Side-chain replacements in a minibinder against an Acinetobacter thiol:disulfide interchange protein

The starting design is a 71-residue, three-helix minibinder that sits against loops and a helix of a thiol:disulfide interchange protein from Acinetobacter. All structures and effects on binding described here come from computation, not experiment.

Target: MSYNNDSLHTQSSFIIDEHHINTTLLPLSQAIKYVKGSGKRTIYEFSDPDCPFCEELEQLLLNINDLTIYLFLFPVTEIHPNAEFRANQIWNAKDRYAAWENYMLYRTAPDTSGDGENTPIEQNIALGRQLEITGTPTFFLENGFRVEGVLPAEDIERLLYQAE

Starting design: GEETLEELRRIALFLLNFLKENMKEFYRRSPEYMIRKVRKLKNLEELRYLAERYYEHYESYQEFLRRKRRR

Co-folded model of the target and the binder:
């Protein structure tokens, strides 16, 4: 029998094996939800607003339909010193996913506070550590399979199909 | 100055290879994907943007290394 209390959502409680996590444990209230088409397939995305490869992933996702995205803003402040401030601005926007897309596609930041007092951004950073996320972008399929980095849209579609 | 498509391509590829070899913990497979894209990319403005973005990240990594060495 294994128990985890709230302060100890440790790396072992999320991790099923080398390539999979238990997605049912993910705190969805900390994510920006976006539904494309039917939304019948799901990814859980961890992306840094200042990461150029996260910009590329967002462009590739424009070509993928019937998808629900749970976007966890995950700034990597060691190498992107403004990423946390930017993530807070995006979270504080009226339409969070639109603010995210405007920034990732056009580098247009929302005119909102970068104050993190009431945002989940620090919690997302801690969550990424518990999930053993070391690089961005990283996303998980609905079956928990970990995908690290950018890959062609057709490969993303293949993975989504296999995870159904 | 005026930049050519091929000069910008060489710069972007140099920076992507640096990221691939030195920053795996931050970017995993992404530089490899982008290397393939950049080799075929013909849009001058997009290539300039990518080269600038990768240079910014090269500089940020150098600063990260400086902070790490002070410990």
């Amino acid at each position: 029998m294994s128990y985890n209390n709230d302060s100890l959502h440790t790396q072992s409680s999320f991790i099923i094996d080398e390539h999979h996590i238990n997605t049912t444990l993910l705190p969805l209230s900390q994510a920006i939800k976006y539904v494309k088409g039917s939304g019948k397939r799901t990814i859980y995305e961890f992306s840094d607003p200042d990461c150029p490869f996260c910009e590329e992933l967002e462009q590739l996702l424009l070509n993928i339909n019937d998808l629900t995205i749970y976007l966890f803003l995950f700034p990597v402040t060691e190498i992107h010193p403004n990423a946390e401030f930017r993530a807070n601005q995006i979270w504080n926007a009226k339409d969070r996913y639109a603010a995210w897309e405007n920034y990732m596609l056009y580098r247009t930041a929302p005119d909102t506070s970068g104050d993190g007092e009431n945002t989940p951004i620090e919690q997302n950073i801690a969550l990424g550590r518990q999930l053993e996320i070391t690089g961005t972008p990283t996303f998980f399929l609905e079956n928990g399979f970990r995908v690290e980095g950018v890959l062609p849209a057709e490969d993303i579609e293949r993975l989504l199909y296999q995870a159904e | 100055g005026e930049e050519t498509l091929e000069e910008l391509r060489r710069i972007a590829l140099f920076l992507l290879n640096f990221l691939k070899e030195n920053m795996k913990e931050f970017y995993r497979r992404s530089p490899e994907y982008m290397i393939r894209k950049v080799r075929k990319l013909k849009n001058l403005e997009e290539l300039r943007y990518l080269a600038e973005r990768y240079y910014e990240h090269y500089e940020s990594y150098q600063e990260f290394l400086r902070r790490k060495r002070r410990r």

Binder residues L16, L19, Y27, S30, P31, M34 and Y54 gather around target F53. The loop after the first helix pairs its backbone with target G135 and T136, and its R28 forms a salt bridge with target E148. From the second helix, Y33 and K37 engage target E56, while the third helix runs past target E55, P52 and E78 to H80. Each mutant is compared with the parent, meaning the best design up to that point. Replacements are always in the binder, and target residues are marked as such.

S60K is expected to leave binding essentially unchanged. In the third helix, serine donates a hydrogen bond to the backbone of target I79, whereas the longer lysine lies against target P81. The hydrogen bond appears to be dispensable, or else offset by the new contact. The parent stays as it is.

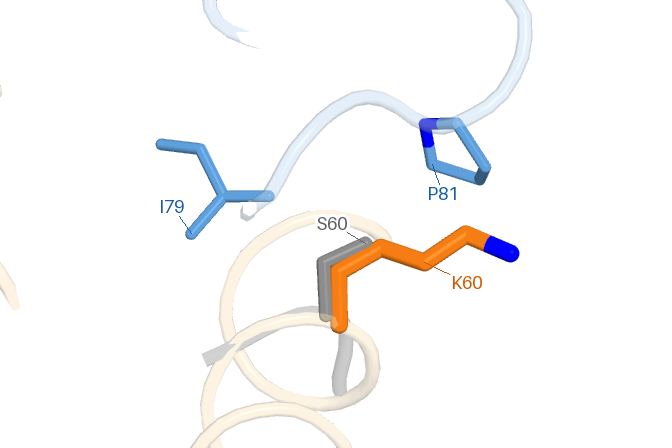
S60K is shown with target I79 and P81, with the old side chain in gray, the new one in orange and target residues in blue. Each close-up shows one of several predicted models, with close polar atoms joined by dashes; a bond that most other predictions lack is treated as absent in the text.

For H57Y, the prediction is that binding deteriorates sharply. One turn earlier in the same helix, histidine rests against target P52 and H80 and hydrogen-bonds to H80 and the D50 backbone. Tyrosine keeps most of this and adds packing against D50, but loses the bond to H80. The larger ring may fit this polar site poorly, although the contacts hardly account for so large a loss. H57 is retained.

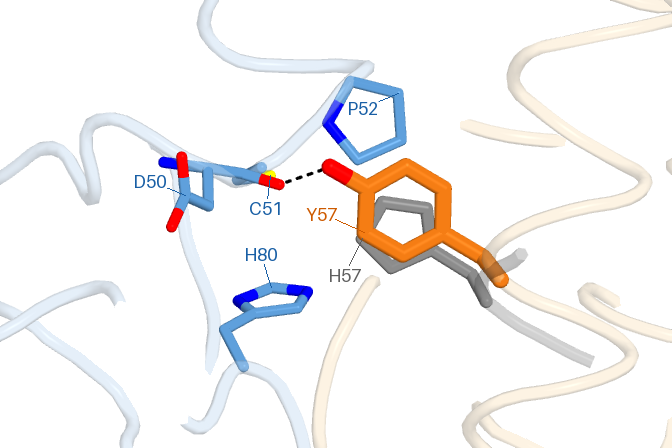
H57Y is shown with target D50, C51, P52 and H80.

Modeling suggests that, upon F64H, the binder retains its affinity. Near the end of the third helix, phenylalanine covers target E78 and I79, while the smaller, more polar histidine reaches only I79. The contact with E78 therefore seems to contribute little. The replacement is not adopted.

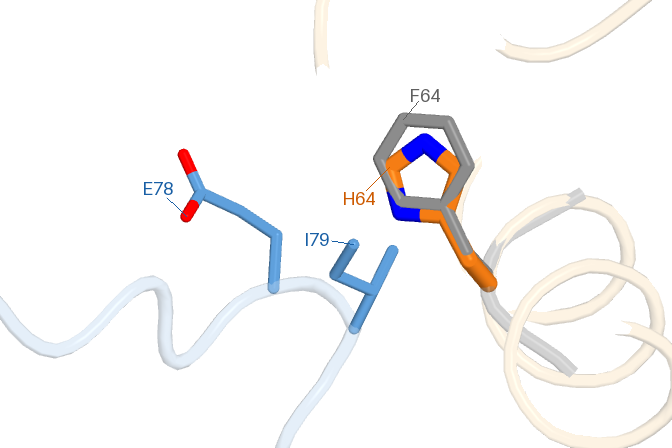
F64H is shown with target E78 and I79.

L16M/E25S/S30A/Y49W is computed to hurt binding badly. Position 16 leaves target F53, and position 25 loses its backbone hydrogen bond to target G135. Alanine at 30 still touches F53 but has no hydroxyl for the backbone of target V150, and tryptophan at 49 gives up the tyrosine's hydrogen bond to target E55. New packing by binder R53 and Y61 evidently does not compensate. The cost cannot be assigned to any one replacement, and all are discarded.

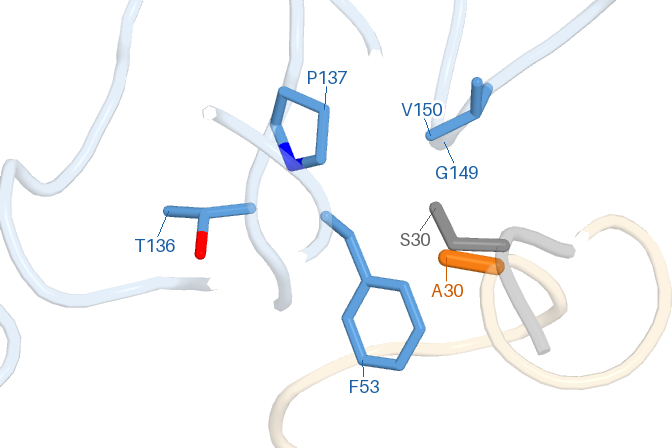
S30A is shown with target F53, T136, P137, G149 and V150.

F26A is expected to strengthen binding. In the binder loop, phenylalanine leans on target V76 and I79 and makes a backbone hydrogen bond with target T136. Alanine gives these up and touches target E148 instead. The loop rearranges, with K24 and Y27 meeting target T134, Y27 leaving target C51 and F53, and M23 moving from I79 to F53. The contacts alone do not explain the gain, but removing the ring may let the loop settle more comfortably. This mutant becomes the parent.

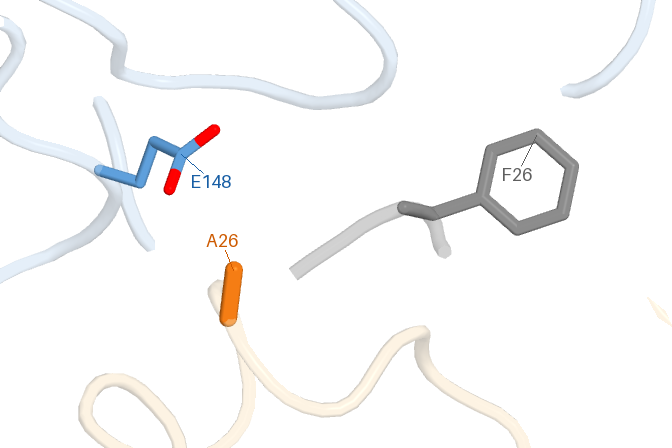
F26A is shown with target E148, with the old binder laid onto the new pose.

For E25K/H57E/Y61T/Q62K, the computed result is that binding improves. Loop residue E25 has no stable contact in the parent, whereas K25 makes a backbone hydrogen bond to target T134. Glutamate at 57 takes over the histidine's role, lying against target P52 and H80 and hydrogen-bonding to H80. Position 61 only grazes target I79 before and after, and position 62 stays out of contact. The loop also shifts again, returning A26 to its backbone pairing with target T136, M23 to I79 and Y27 to target F53. Better anchoring of the loop is a plausible cause, though no single replacement can be credited. All four are carried into the new parent.

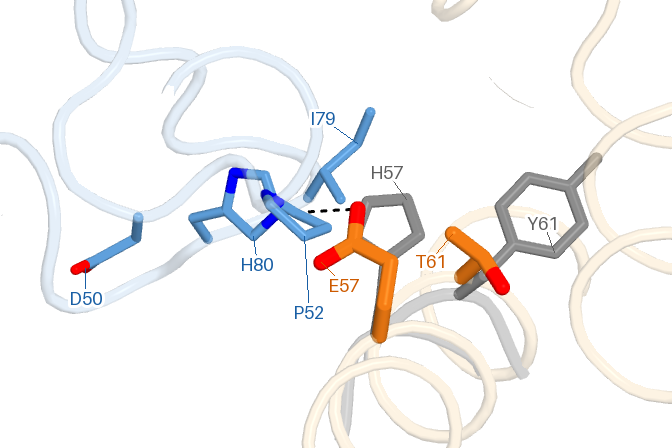
H57E and Y61T are shown with target D50, P52, I79 and H80.

Upon K37P, the modeled binder loses much of its affinity. Lysine in the second helix lies along target E56 and forms a salt bridge with it, while proline makes no lasting contact. The binder also shifts on the target, and its loop lets go of target I79, T134 and T136. Proline lacks both the charge and the amide hydrogen that a helix needs, so a distorted helix may add to the loss of the salt bridge. The parent keeps K37.

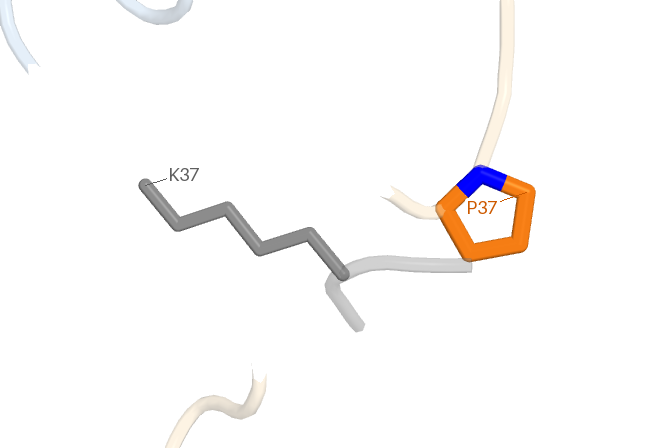
K37P is shown with the old binder laid onto the new pose, with no target residue near enough to be drawn.

A26L/R28N/S30Y/P31V is predicted to hurt binding severely. Leucine at 26 loses the backbone pairing with target T136, and the short, neutral asparagine at 28 loses the salt bridge to target E148 and a hydrogen bond to target T134. Tyrosine at 30 lies against target E148 and G149, abandoning the serine's place between target F53 and V150. V31 still touches F53, but binder L19, M23 and R29 lose contacts. Added bulk probably pushes this segment off the target backbone, although the individual effects are not separable. The mutant is set aside.

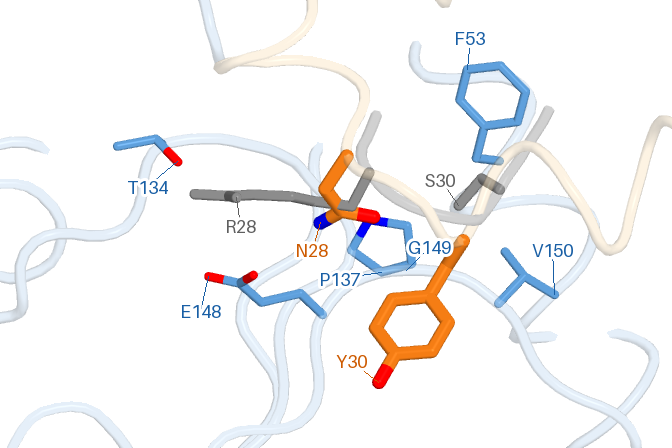
S30Y and R28N are shown with target F53, T134, P137, E148, G149 and V150.

K25R/R28I/R29H/E57R is expected to weaken binding greatly. No reliable bound arrangement emerges, so only the parent's contacts can guide interpretation. There, R28 pairs with target E148, and R29 hydrogen-bonds to the E148 backbone while stretching along target G149 to L151. Isoleucine and histidine lack the reach and full charge of these arginines. The mutant also alters the residue bonded to target T134 and reverses the charge beside target H80, and any of these changes could contribute. None is kept.

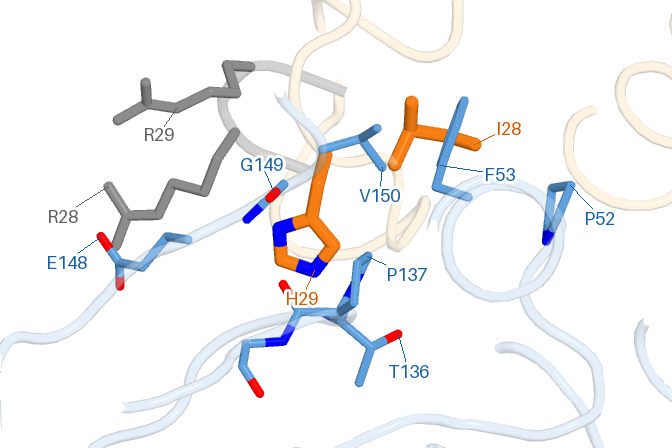
R29H and R28I are shown with target P52, F53, T136, P137, T138, E148, G149 and V150, with the mutant laid onto the parent's pose.

For L19P/Y54Q/F64Y/R67W, the prediction is that binding deteriorates greatly. This mutant likewise cannot be placed on the target with confidence. In the parent, L19 touches target F53 and Y54 covers target P52 and F53, while F64 and, marginally, R67 meet target E78. A proline inside the first helix and the loss of an aromatic ring from the hydrophobic center are likely liabilities, but neither is tested alone. The parent is unchanged.

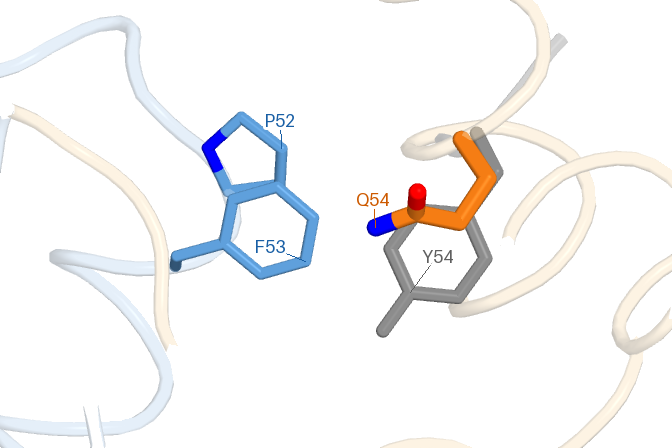
Y54Q is shown with target P52 and F53, with the mutant laid onto the parent's pose.

Modeling suggests that, upon A26F/Y27H/P31A/K68R, the binder loses affinity. The restored phenylalanine lies against target G135 and T136 without the backbone hydrogen bond, and binder K25 and R28 lose their bonds to target T134. H27 still meets target F53, but A31 only brushes it and binder L19 leaves it. Position 68 stays clear of the target. The result agrees with the earlier preference for alanine at 26, although the other replacements may share the cost. None is carried forward.

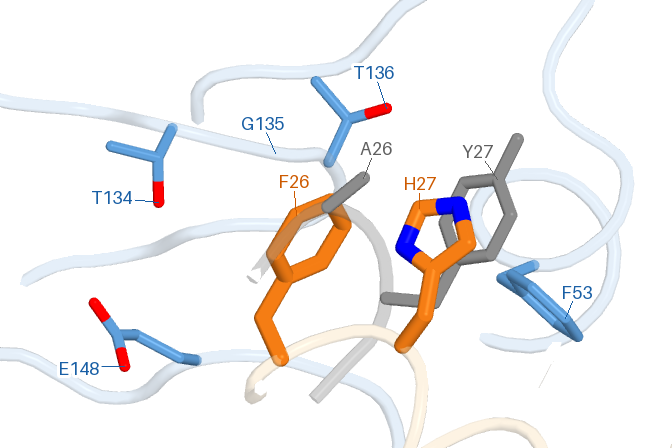
A26F and Y27H are shown with target F53, T134, G135, T136 and E148, with the old binder laid onto the new pose.

K37R is computed to neither help nor hurt binding. Arginine preserves both the packing and the salt bridge with target E56, although binder Y33 loses its hydrogen bond to that glutamate. Together with the proline result, this suggests that either long, basic, helix-compatible residue serves here. Lysine remains in the parent.

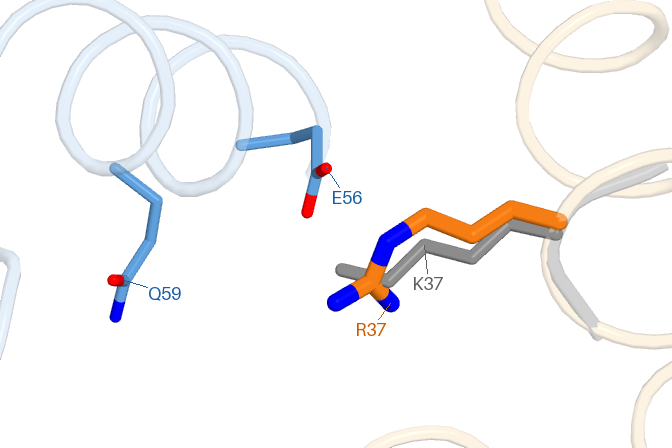
K37R is shown with target E56 and Q59.

M34A is expected to leave binding about the same. Methionine in the second helix spans target F53 and E56, whereas alanine scarcely reaches F53, and binder Y54 also loses touch with that ring. The other binder residues around F53 may provide enough cover without them. M34 is retained.

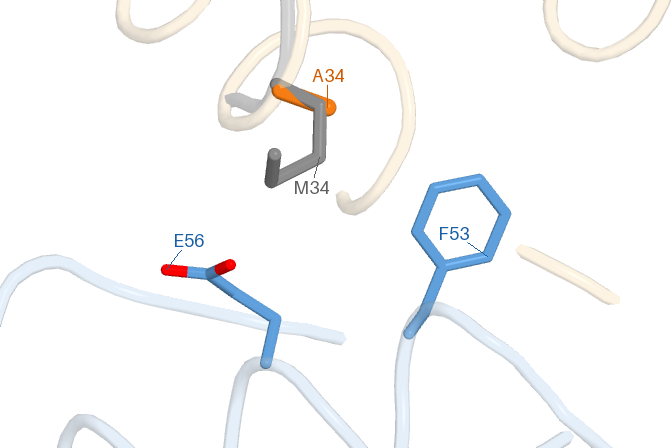
M34A is shown with target F53 and E56.

For E57T, predicted binding holds steady. Threonine still touches target P52 but gives up the glutamate's packing and hydrogen bond with target H80. Binder Y27 now hydrogen-bonds to H80 and meets target C51, and binder S60 exchanges packing on target I79 for a bond to its backbone, which may compensate. Position 57 thus need not bond to H80 itself, making size or shape a likelier reason for the earlier tyrosine result. The parent keeps E57.

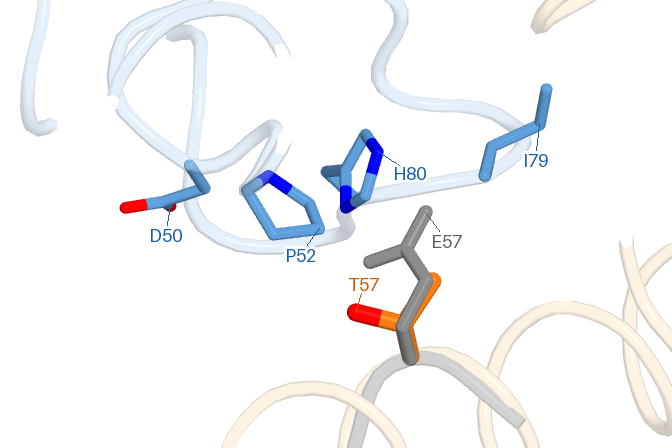
E57T is shown with target D50, P52, I79 and H80.

Upon Y33I/M34I/K37R/Y54K, the modeled binder loses a great deal of affinity. It has no dependable position on the target. In the parent, Y33 hydrogen-bonds to target E56 and spreads across target L60, V150, L151 and P152, a span that isoleucine is unlikely to cover. Y54K puts a charge beside the nonpolar target P52 and F53, and M34I introduces a branched side chain less suited to a helix. Because K37R is tolerated alone, suspicion falls on the other three. The mutant is discarded.

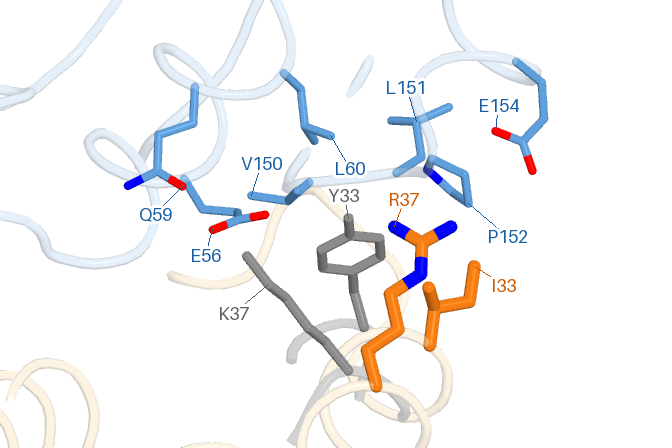
K37R and Y33I are shown with target E56, Q59, L60, V150, L151, P152 and E154, with the mutant laid onto the parent's pose.

S60Y is computed to have little effect on binding. The parent's serine touches only target I79, while tyrosine extends over I79, H80 and P81. The broader contact brings no evident benefit, perhaps because it lies at the exposed rim of the interface. S60 stays.

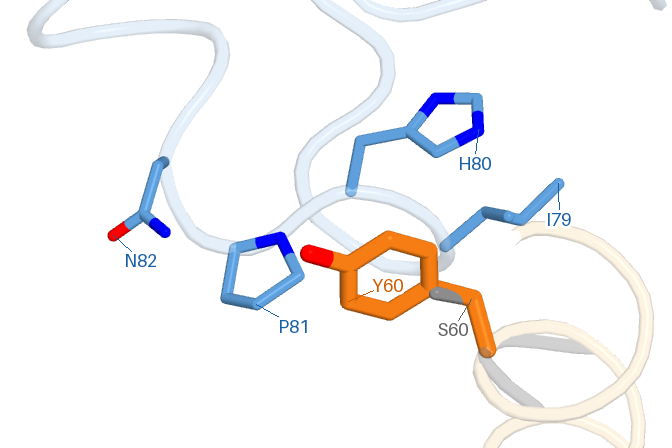
S60Y is shown with target I79, H80, P81 and N82.

S60I is expected to leave binding much as it is. Isoleucine adds target H80 to the serine's contact with I79, and binder Y27 gains a contact with target C51. With basic, aromatic and aliphatic replacements all about neutral, this position appears largely indifferent to side-chain chemistry. The replacement is not adopted.

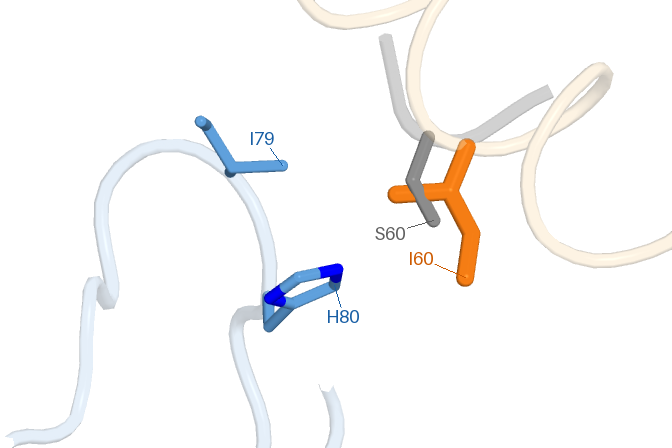
S60I is shown with target I79 and H80.

The best design overall is E25K/F26A/H57E/Y61T/Q62K, which has a confidently modeled interface and is predicted to bind better than the starting design.

Final design: GEETLEELRRIALFLLNFLKENMKKAYRRSPEYMIRKVRKLKNLEELRYLAERYYEEYESTKEFLRRKRRR

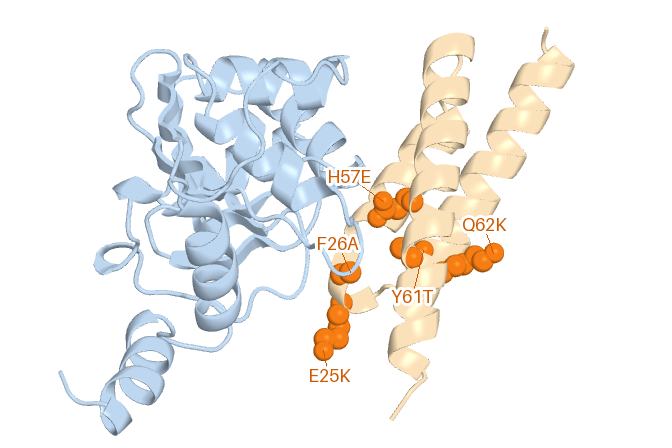
The whole final complex is shown with the target in pale blue, the binder in pale orange and the side chains that differ from the start as orange spheres.

Against this target, the predictions favor a largely nonpolar cluster around target P52 and F53, supplied by binder L16, L19, Y27, P31 and Y54, with Y33 bridging target E56 and the patch formed by L60 and V150 to P152. They favor a loop that lies close to target T134 to T136, with a small residue at 26, followed by arginines at 28 and 29 near target E148 and a serine at 30 that bonds to the V150 backbone. Apart from position 26, these preferences rest on modeled contacts and combined replacements, so the weight of each is uncertain.

Target E56 is well served by lysine or arginine at binder position 37, and target E55 is met by binder Y49 and R53. Position 57, beside target P52 and H80, accommodates histidine, glutamate or threonine, while positions 34, 60 and 64 tolerate the single replacements tried without gain. The predictions disfavor tyrosine at 57, proline within the helices, added bulk at 26 and 30, and combinations that remove the arginines near target E148 or the tyrosines at 33 and 54.